# Trial by Trial: A Nanobody Against an Anti-Sigma Factor Antagonist

The target is an anti-sigma factor antagonist from Candidatus Schekmanbacteria.

Target sequence: MEELNKIKKSKQGIFSIVSVSDAIVEDVASEFQKAVSESLERGEVKIILDLTSVPFISSKGLEILLEMHKESQKKGGGIKIASPSEICVDIFYATHLANSLEIYSDIESARRSFL

Starting nanobody: QVQLVESGGGLVQAGGSLRLSCAASGRTSRIVSLGWFRQAPGKERDIVAAIALRTGYIYYADSVKGRFTISRDNAKNTVYLQMNSLKPEDTAVYYCNAQIPRRDTLGADDSWGQGTQVTVSS

Structure prediction before any mutation:
Amino acid sequence: MEELNKIKKSKQGIFSIVSVSDAIVEDVASEFQKAVSESLERGEVKIILDLTSVPFISSKGLEILLEMHKESQKKGGGIKIASPSEICVDIFYATHLANSLEIYSDIESARRSFL
Amino acid sequence: QVQLVESGGGLVQAGGSLRLSCAASGRTSRIVSLGWFRQAPGKERDIVAAIALRTGYIYYADSVKGRFTISRDNAKNTVYLQMNSLKPEDTAVYYCNAQIPRRDTLGADDSWGQGTQVTVSS
């Protein structure tokens, strides 16, 4: 059986970095939702989503990302996007998520934007 | 309001080739991306290849790079997956996917085809 945990979390100061290592579709999107919800339960509301290794995000993945962003904002934080692939950037712009989400070229830039 | 119909699956010997087709119909002018996914029994549905239609950027899964080629025919709203040097581990149901932006809110909806079986025998 393949490993199902495609999500890695780390904490860097007041920020939670959530890294995904596969396309954000159905099951991976559910793992992402769980990971962010757990961070929010612990009061870790400033989240950087590291998309370095994410080749694609499905419509379900976009829905969950928006939901989690809104939940984080309600708690005083938000989700910022770091290092998206060219395909993911196109998807964010074409679906208008780029109007609601801050997108940065790397984790450091996203981290600095919270400061 | 986009319908996707896959074709071209079948049984092939290892080392062989197949070409899958996915014809899109309906309100196809709004499609953001077209792609191929596959699902083997007991496995998650995994991305194989995708094209972002605005820019033409293409993604291939590492497991298929150099063996599979995704392409499109804009005149027919059709995307193809040429599968060469097939291996038994390529055995799966292959699904075509389209992302369509929502009209009045953020995000998109997925449209999926019914799937076409590819079986690679050793």

Residues are numbered sequentially along each chain. Every structure and every binding outcome below is computed; no measured affinity supports any of them.

## 1. S33Y/A108H

The first candidate changes two small binder residues. S33, in CDR1, lies at the edge of the target's F56. A108, in CDR3, makes only marginal contact with S59, L62 and T95. Tyrosine and histidine are both much larger.

In the S33Y/A108H variant, predicted recognition of the target is far poorer than in the starting design, which remains the current lead. The model gives no dependable placement for either new side chain. Crowding is a plausible cause, but the two mutations are not separated.

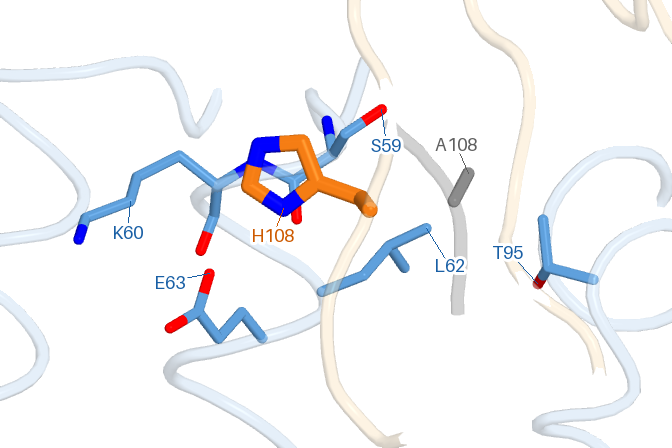
A108H in the binder, old side chain gray and new one orange, with target residues S59, K60, L62, E63 and T95 in blue. Only one of the repeated predictions is pictured each time, with dashes for its possible hydrogen bonds; the text goes by what most predictions agree on, which may be fewer bonds.

## 2. S33N/Y59I/D110G

This candidate returns to S33 and adds two mutations. Y59, in CDR2, packs against the target's P55. D110, in CDR3, packs on S59 and hydrogen-bonds to it through both side chain and backbone.

With S33N/Y59I/D110G, the predicted hold of the binder on the target is roughly unchanged, and the current lead stays. The binder settles into a different pose: N33 packs on Y93 and A94, I59 on I91 and A94, while G110 merely approaches N99. New nonpolar contacts may offset the lost polar ones at S59.

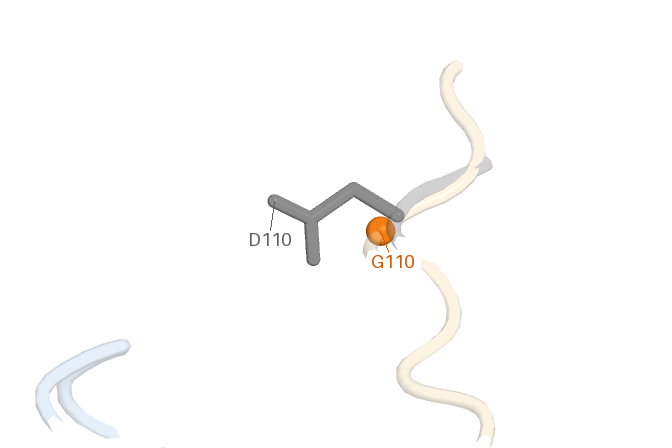
D110G in the binder; no target residue lies close enough to be drawn.

## 3. R102T/L106Q

Both mutations fall in CDR3. R102 forms a salt bridge with the target's E63, and L106 packs on L66 and H96.

With R102T/L106Q, the predicted affinity of the binder for the target rises, and this candidate becomes the current lead. T102 has only slight contact with H96. Q106 keeps the packing of leucine, and its side chain adds hydrogen bonds to S100 and the backbone of H96. The pose also shifts, giving Q99 a hydrogen bond to S59. The salt bridge seems dispensable in this pairing, though neither mutation is isolated.

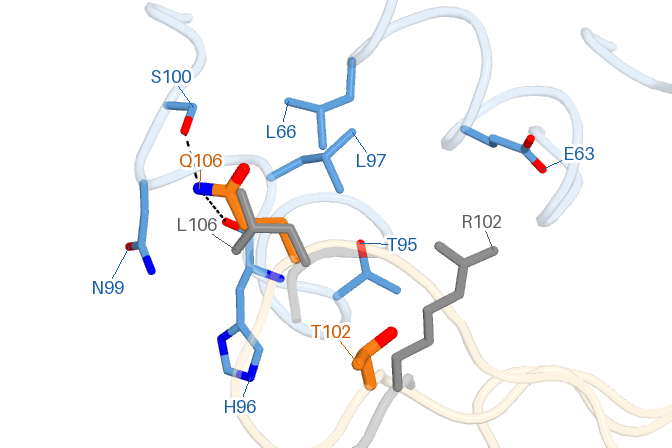
R102T and L106Q in the binder, with target residues E63, L66, T95, H96, L97, N99 and S100.

## 4. Y57A/T105Y/G107A/D110L

In the current lead, Y57 of CDR2 packs on P55, F56 and I87. In CDR3, T105 lies loosely beside T95 and H96, G107 pairs with T95 backbone to backbone, and D110 hydrogen-bonds to S59.

After Y57A/T105Y/G107A/D110L, the binder is predicted to hold on to the target about as tightly as the current lead does, so the lead is kept. A57 packs on E86, A107 on S59, and Y105 and L110 make little contact. The pose shifts, and F37 gains contacts with A23 and V25, which may compensate for what is lost.

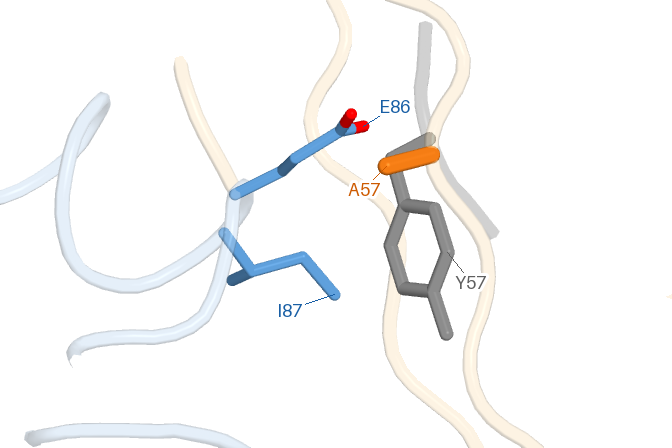
Y57A in the binder, with target residues E86 and I87.

## 5. V32A/Y59L

V32, in CDR1, packs on the target's A94. Y59 now covers a nonpolar patch formed by A23, V25 and F56.

V32A/Y59L renders the binder far less potent at binding the target, by prediction, and the current lead stands. A32 packs on Y93, while L59 leaves its patch for T95. Q99 also loses its hydrogen bond to S59. Losing the aromatic ring at position 59 may matter, but the smaller residue at 32 could contribute too.

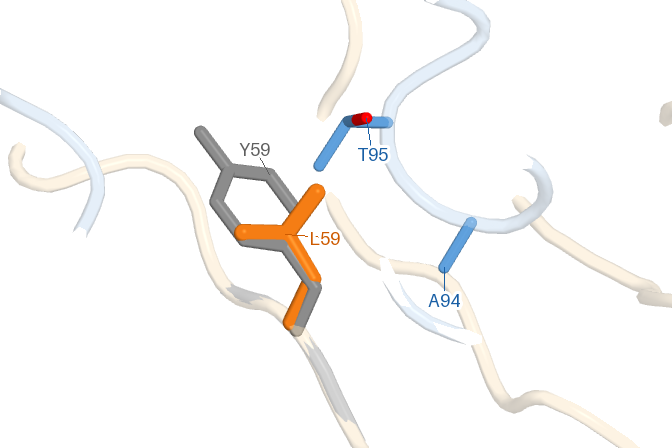
Y59L in the binder, with target residues A94 and T95.

## 6. T55F/Y59F/Q106N/D110K

T55, in CDR2, only grazes I87. Y59 packs on A23, V25 and F56; Q106 packs on L66 and H96 and hydrogen-bonds to S100 and the backbone of H96; D110 hydrogen-bonds to S59.

In the T55F/Y59F/Q106N/D110K variant, predicted recognition of the target is far poorer than in the current lead, which is retained. F55 gains packing on E86, I87 and D90, but F59 moves to A94 and T95, N106 to E102, and K110 loses S59. Asparagine is shorter than glutamine, which may help explain the lost contacts at 106; the share of each mutation is unknown.

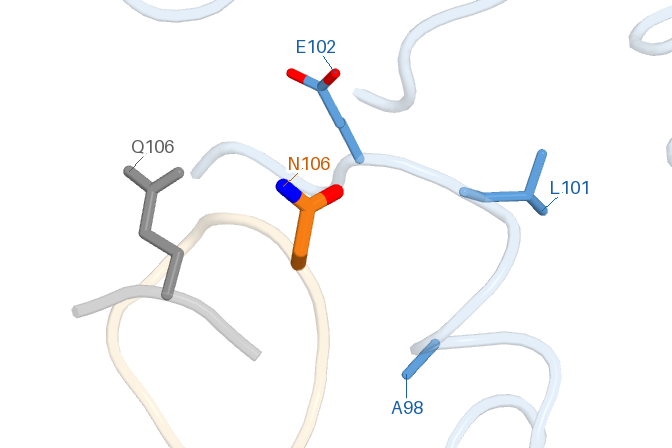
Q106N in the binder, with target residues A98, L101 and E102.

## 7. I100V/T102R/T105G/Q106L

All four mutations are in CDR3. I100 has no steady target contact, T102 and T105 have only slight ones near T95 and H96, and Q106 has the packing and hydrogen bonds described above.

With I100V/T102R/T105G/Q106L, the predicted hold of the binder on the target stays about the same, and the current lead is kept. L106 still packs on L66 and H96 but gives up the hydrogen bonds. The retained packing may be enough here, so those bonds cannot be assumed essential.

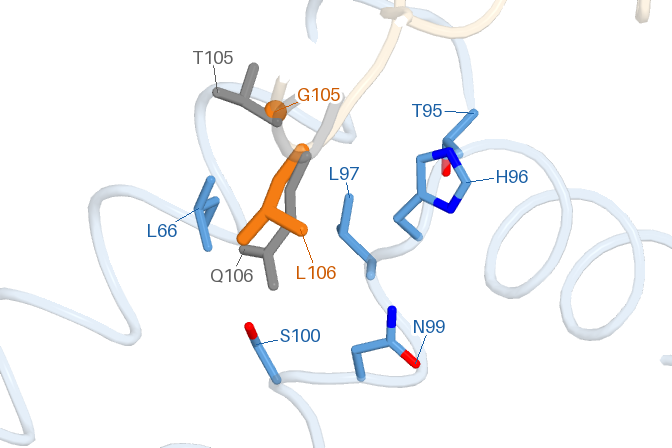
T105G and Q106L in the binder, with target residues L66, T95, H96, L97, N99 and S100.

## 8. A52H/Y57R/T102M

A52, in CDR2, sits close to I87 with little contact. Y57 packs on P55, F56 and I87, and T102 lies near H96.

With A52H/Y57R/T102M, the predicted affinity of the binder for the target falls steeply, leaving the current lead in place. None of the three new side chains can be placed reliably. Histidine may be too large for the space alanine occupies, but this candidate cannot separate that from the loss of tyrosine.

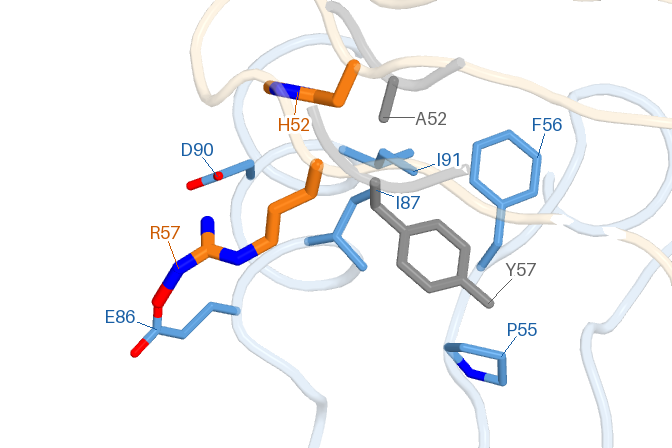
A52H and Y57R in the binder, with target residues P55, F56, E86, I87, D90 and I91.

## 9. T55R/A108D

T55 again starts with slight contact to I87, and A108 with slight contact to S59 and T95. One mutation brings a positive charge, the other a negative one.

After T55R/A108D, the binder is predicted to hold on to the target more loosely than the current lead does, and the lead remains. R55 forms salt bridges with E86 and D90, yet D108 sits near the like-charged E63. G107 loses its backbone pairing with T95, and Q106 loses H96 packing and its bond to S100. Repulsion at E63 may outweigh the new salt bridges.

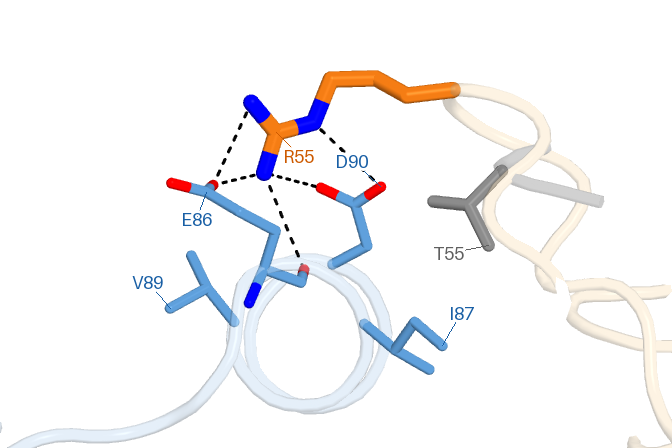
T55R in the binder, with target residues E86, I87, V89 and D90.

## 10. Y57V/D110H

Y57 packs on P55, F56 and I87; D110 hydrogen-bonds to S59.

Y57V/D110H is predicted to render the binder less potent at binding the target, and the current lead is unchanged. V57 retains only I87, while H110 packs on S59 and hydrogen-bonds to its backbone. Valine covers less surface than tyrosine, but the even smaller A57 was tolerated in candidate 4, so the contacts do not settle the cause.

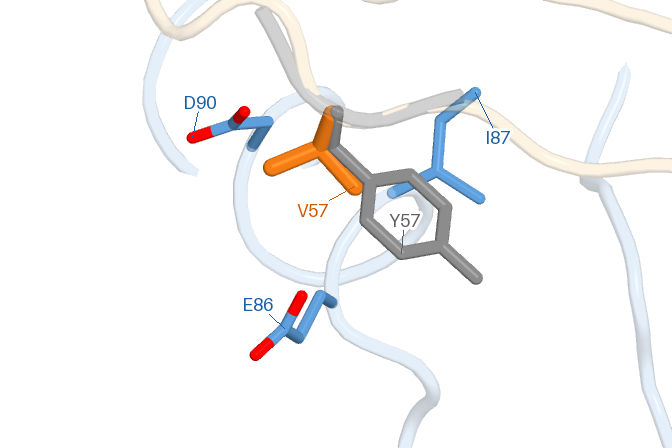
Y57V in the binder, with target residues E86, I87 and D90.

## 11. T55P/T102R/A108L/D110N

T55, T102 and A108 all make slight contacts, with I87, with H96, and with S59 and T95 respectively. D110 hydrogen-bonds to S59.

In the T55P/T102R/A108L/D110N variant, predicted recognition of the target is much poorer than in the current lead, which carries on. P55 has no steady contact and R102 little. L108 gains packing on S59, L62 and T95, and N110 keeps its bond to S59. These contacts do not explain so large a drop.

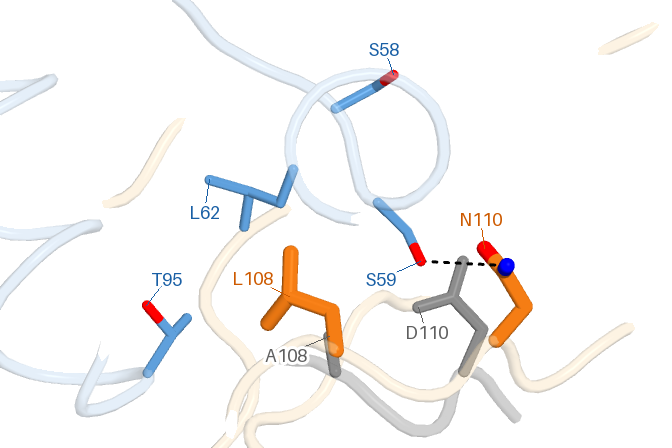
A108L and D110N in the binder, with target residues S58, S59, L62 and T95.

## 12. S33K/Y59S

S33 packs on F56, and Y59 on A23, V25 and F56, so both mutations touch the same nonpolar region of the target.

With S33K/Y59S, the predicted hold of the binder on the target loosens greatly, and the current lead stays. Neither new residue has a trustworthy position. A charged lysine and a small polar serine are both poor matches for a nonpolar surface, which may account for the fall.

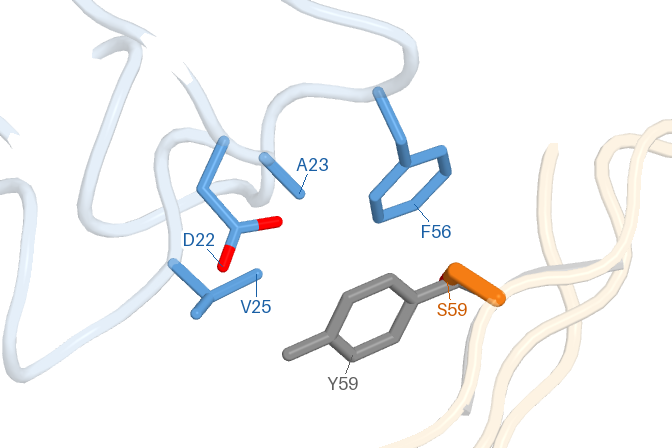
Y59S in the binder, with target residues D22, A23, V25 and F56.

## 13. Y59F/G107D

Y59 packs on A23, V25 and F56, and G107 pairs with T95 through the backbone. Phenylalanine keeps the ring of tyrosine but lacks its hydroxyl.

With Y59F/G107D, the predicted affinity of the binder for the target drops sharply, and the current lead is kept. F59 still packs on A23 and V25. D107 loses the pairing with T95 and lies against E63, another acid; Q106 loses its contacts with H96 packing and S100. Charge repulsion at 107 is a likely contributor, though Y59F is not cleared.

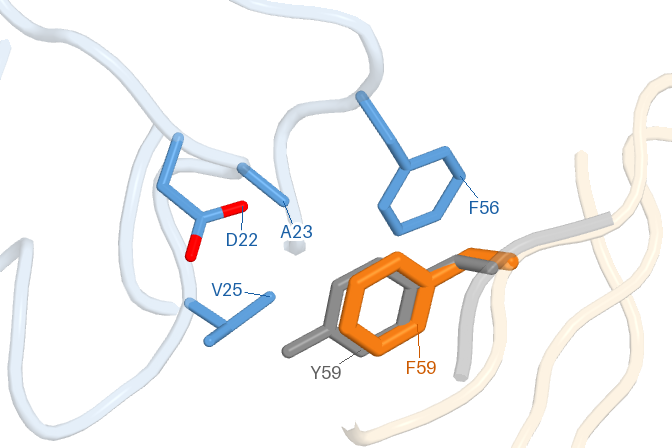
Y59F in the binder, with target residues D22, A23, V25 and F56.

## 14. P101R/T105S/D109E

These mutations are all in CDR3. P101 packs on A94, T105 sits lightly against T95 and H96, and D109 has no steady contact.

After P101R/T105S/D109E, the binder is predicted to hold on to the target more tightly than the current lead does, and this candidate takes over as lead. R101 packs on T95, S105 stays near H96, and the backbone of E109 hydrogen-bonds to S59. A52 now packs on D90 and Y57 on E86. The broader set of contacts may explain the gain, with no single mutation isolated.

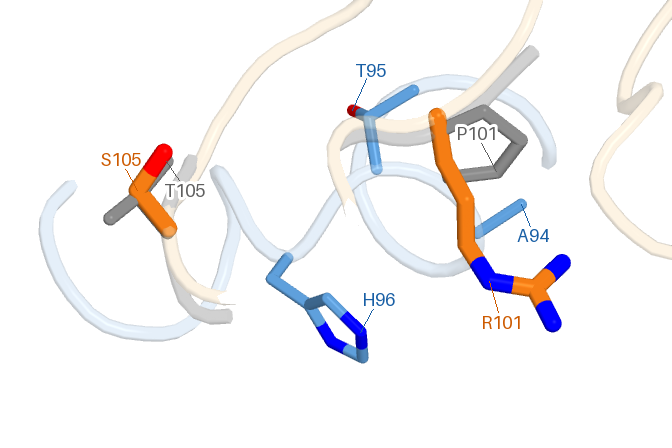
P101R and T105S in the binder, with target residues A94, T95 and H96.

## 15. Y59F/D110N

In the new lead, Y59 packs on P55, while D110 packs on S59 and hydrogen-bonds to it. The mutations remove a hydroxyl and a negative charge.

Y59F/D110N is predicted to render the binder far less potent at binding the target, so the current lead is retained. The pose changes: F59 packs on T95, and N110 bonds to N99 instead of S59. Losing the tyrosine hydroxyl, the acid, or both may destabilize the earlier arrangement.

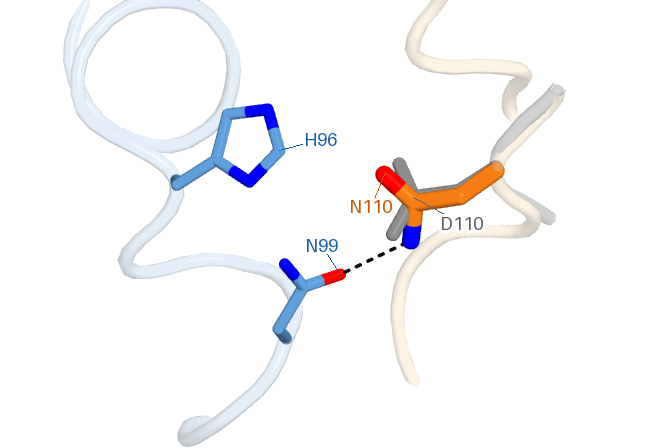
D110N in the binder, with target residues H96 and N99.

## 16. R30S/T55G/T102R/D110E

R30, in CDR1, and T102 have no steady target contact. T55 packs on D90. D110 packs on S59 and hydrogen-bonds to it.

In the R30S/T55G/T102R/D110E variant, predicted recognition of the target is improved over the current lead, and this candidate replaces it. S30 and R102 remain without steady contact. The backbone of G55 hydrogen-bonds to D90, and E110 packs on S59 while its side chain bonds to the S59 backbone. R54 gains packing on Y93, and R101 a hydrogen bond to the backbone of A94. Glutamate preserves the acid at 110, which may help, but the four mutations share the credit.

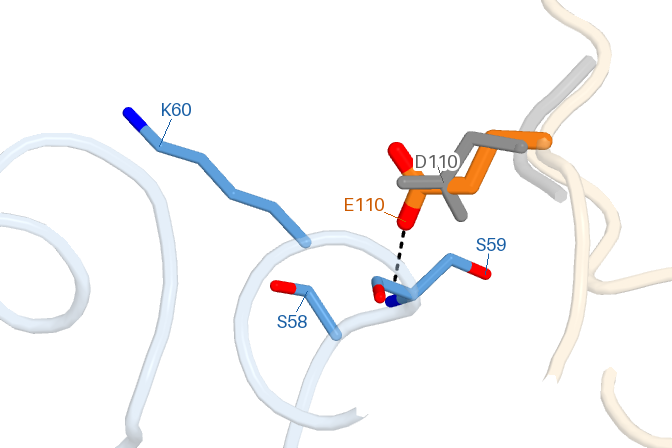
D110E in the binder, with target residues S58, S59 and K60.

## 17. A52H/R54S/R101Y

A52 packs on I87 and D90, and R54 on D90 and Y93. R101 packs on H96 and hydrogen-bonds to the backbone of A94.

With A52H/R54S/R101Y, the predicted hold of the binder on the target weakens severely, and the current lead stays. The model cannot settle any of the three new side chains. Bulk at 52 and the loss of two positive charges are both possible reasons.

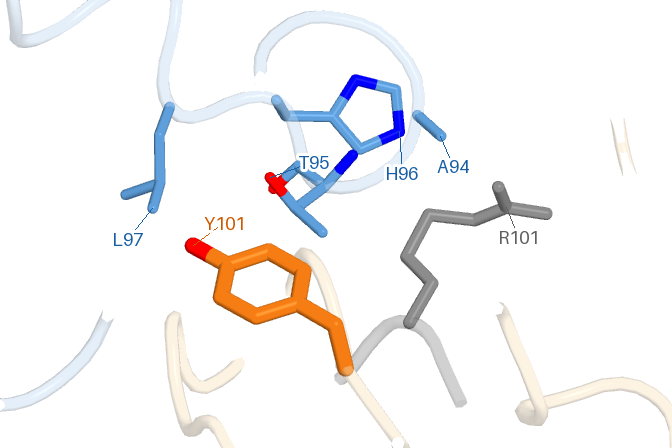
R101Y in the binder, with target residues A94, T95, H96 and L97.

## The overall best

The best design is candidate 16, predicted to bind far better than the starting nanobody.

Final nanobody: QVQLVESGGGLVQAGGSLRLSCAASGRTSSIVSLGWFRQAPGKERDIVAAIALRGGYIYYADSVKGRFTISRDNAKNTVYLQMNSLKPEDTAVYYCNAQIRRRDSQGAEESWGQGTQVTVSS

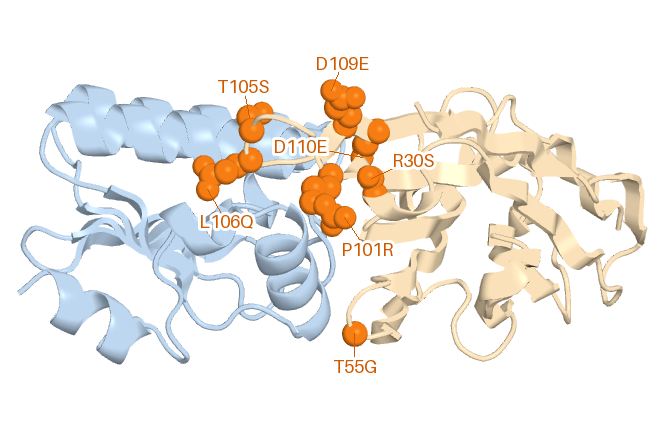
The whole final complex, target pale blue and binder pale orange, with side chains that differ from the start shown as orange spheres.

## What this target wants from a binder

The predictions favor a tyrosine at binder position 59, against P55 and the neighboring nonpolar patch. Leucine, serine and phenylalanine there all accompany large predicted losses, always with other mutations; isoleucine passes once, in a different pose. Tyrosine also serves at 57, beside E86, I87 and D90, although alanine is tolerated once.

Small residues suit 33, 52 and 108. Tyrosine or lysine at 33, histidine at 52, and histidine, aspartate or leucine at 108 appear only in weaker candidates. At 55, glycine sits in the best design, while phenylalanine, arginine and proline occur in weaker ones, despite the salt bridges arginine makes.

In CDR3, an acid at 110 fits S59; lysine, histidine and asparagine coincide with losses, though glycine and leucine come out about even. Glycine at 107 allows backbone pairing with T95; alanine is tolerated, aspartate is not favored. Position 106 accepts glutamine or leucine, both of which reach L66 and H96, while asparagine does not. Arginines at 54 and 101 belong to the best interface, but their separate value is untested. Position 102 appears permissive.

Above all, the predictions advise against new acids near the target's E63, bulk where the binder is small, and judging a mutation by its added contacts alone.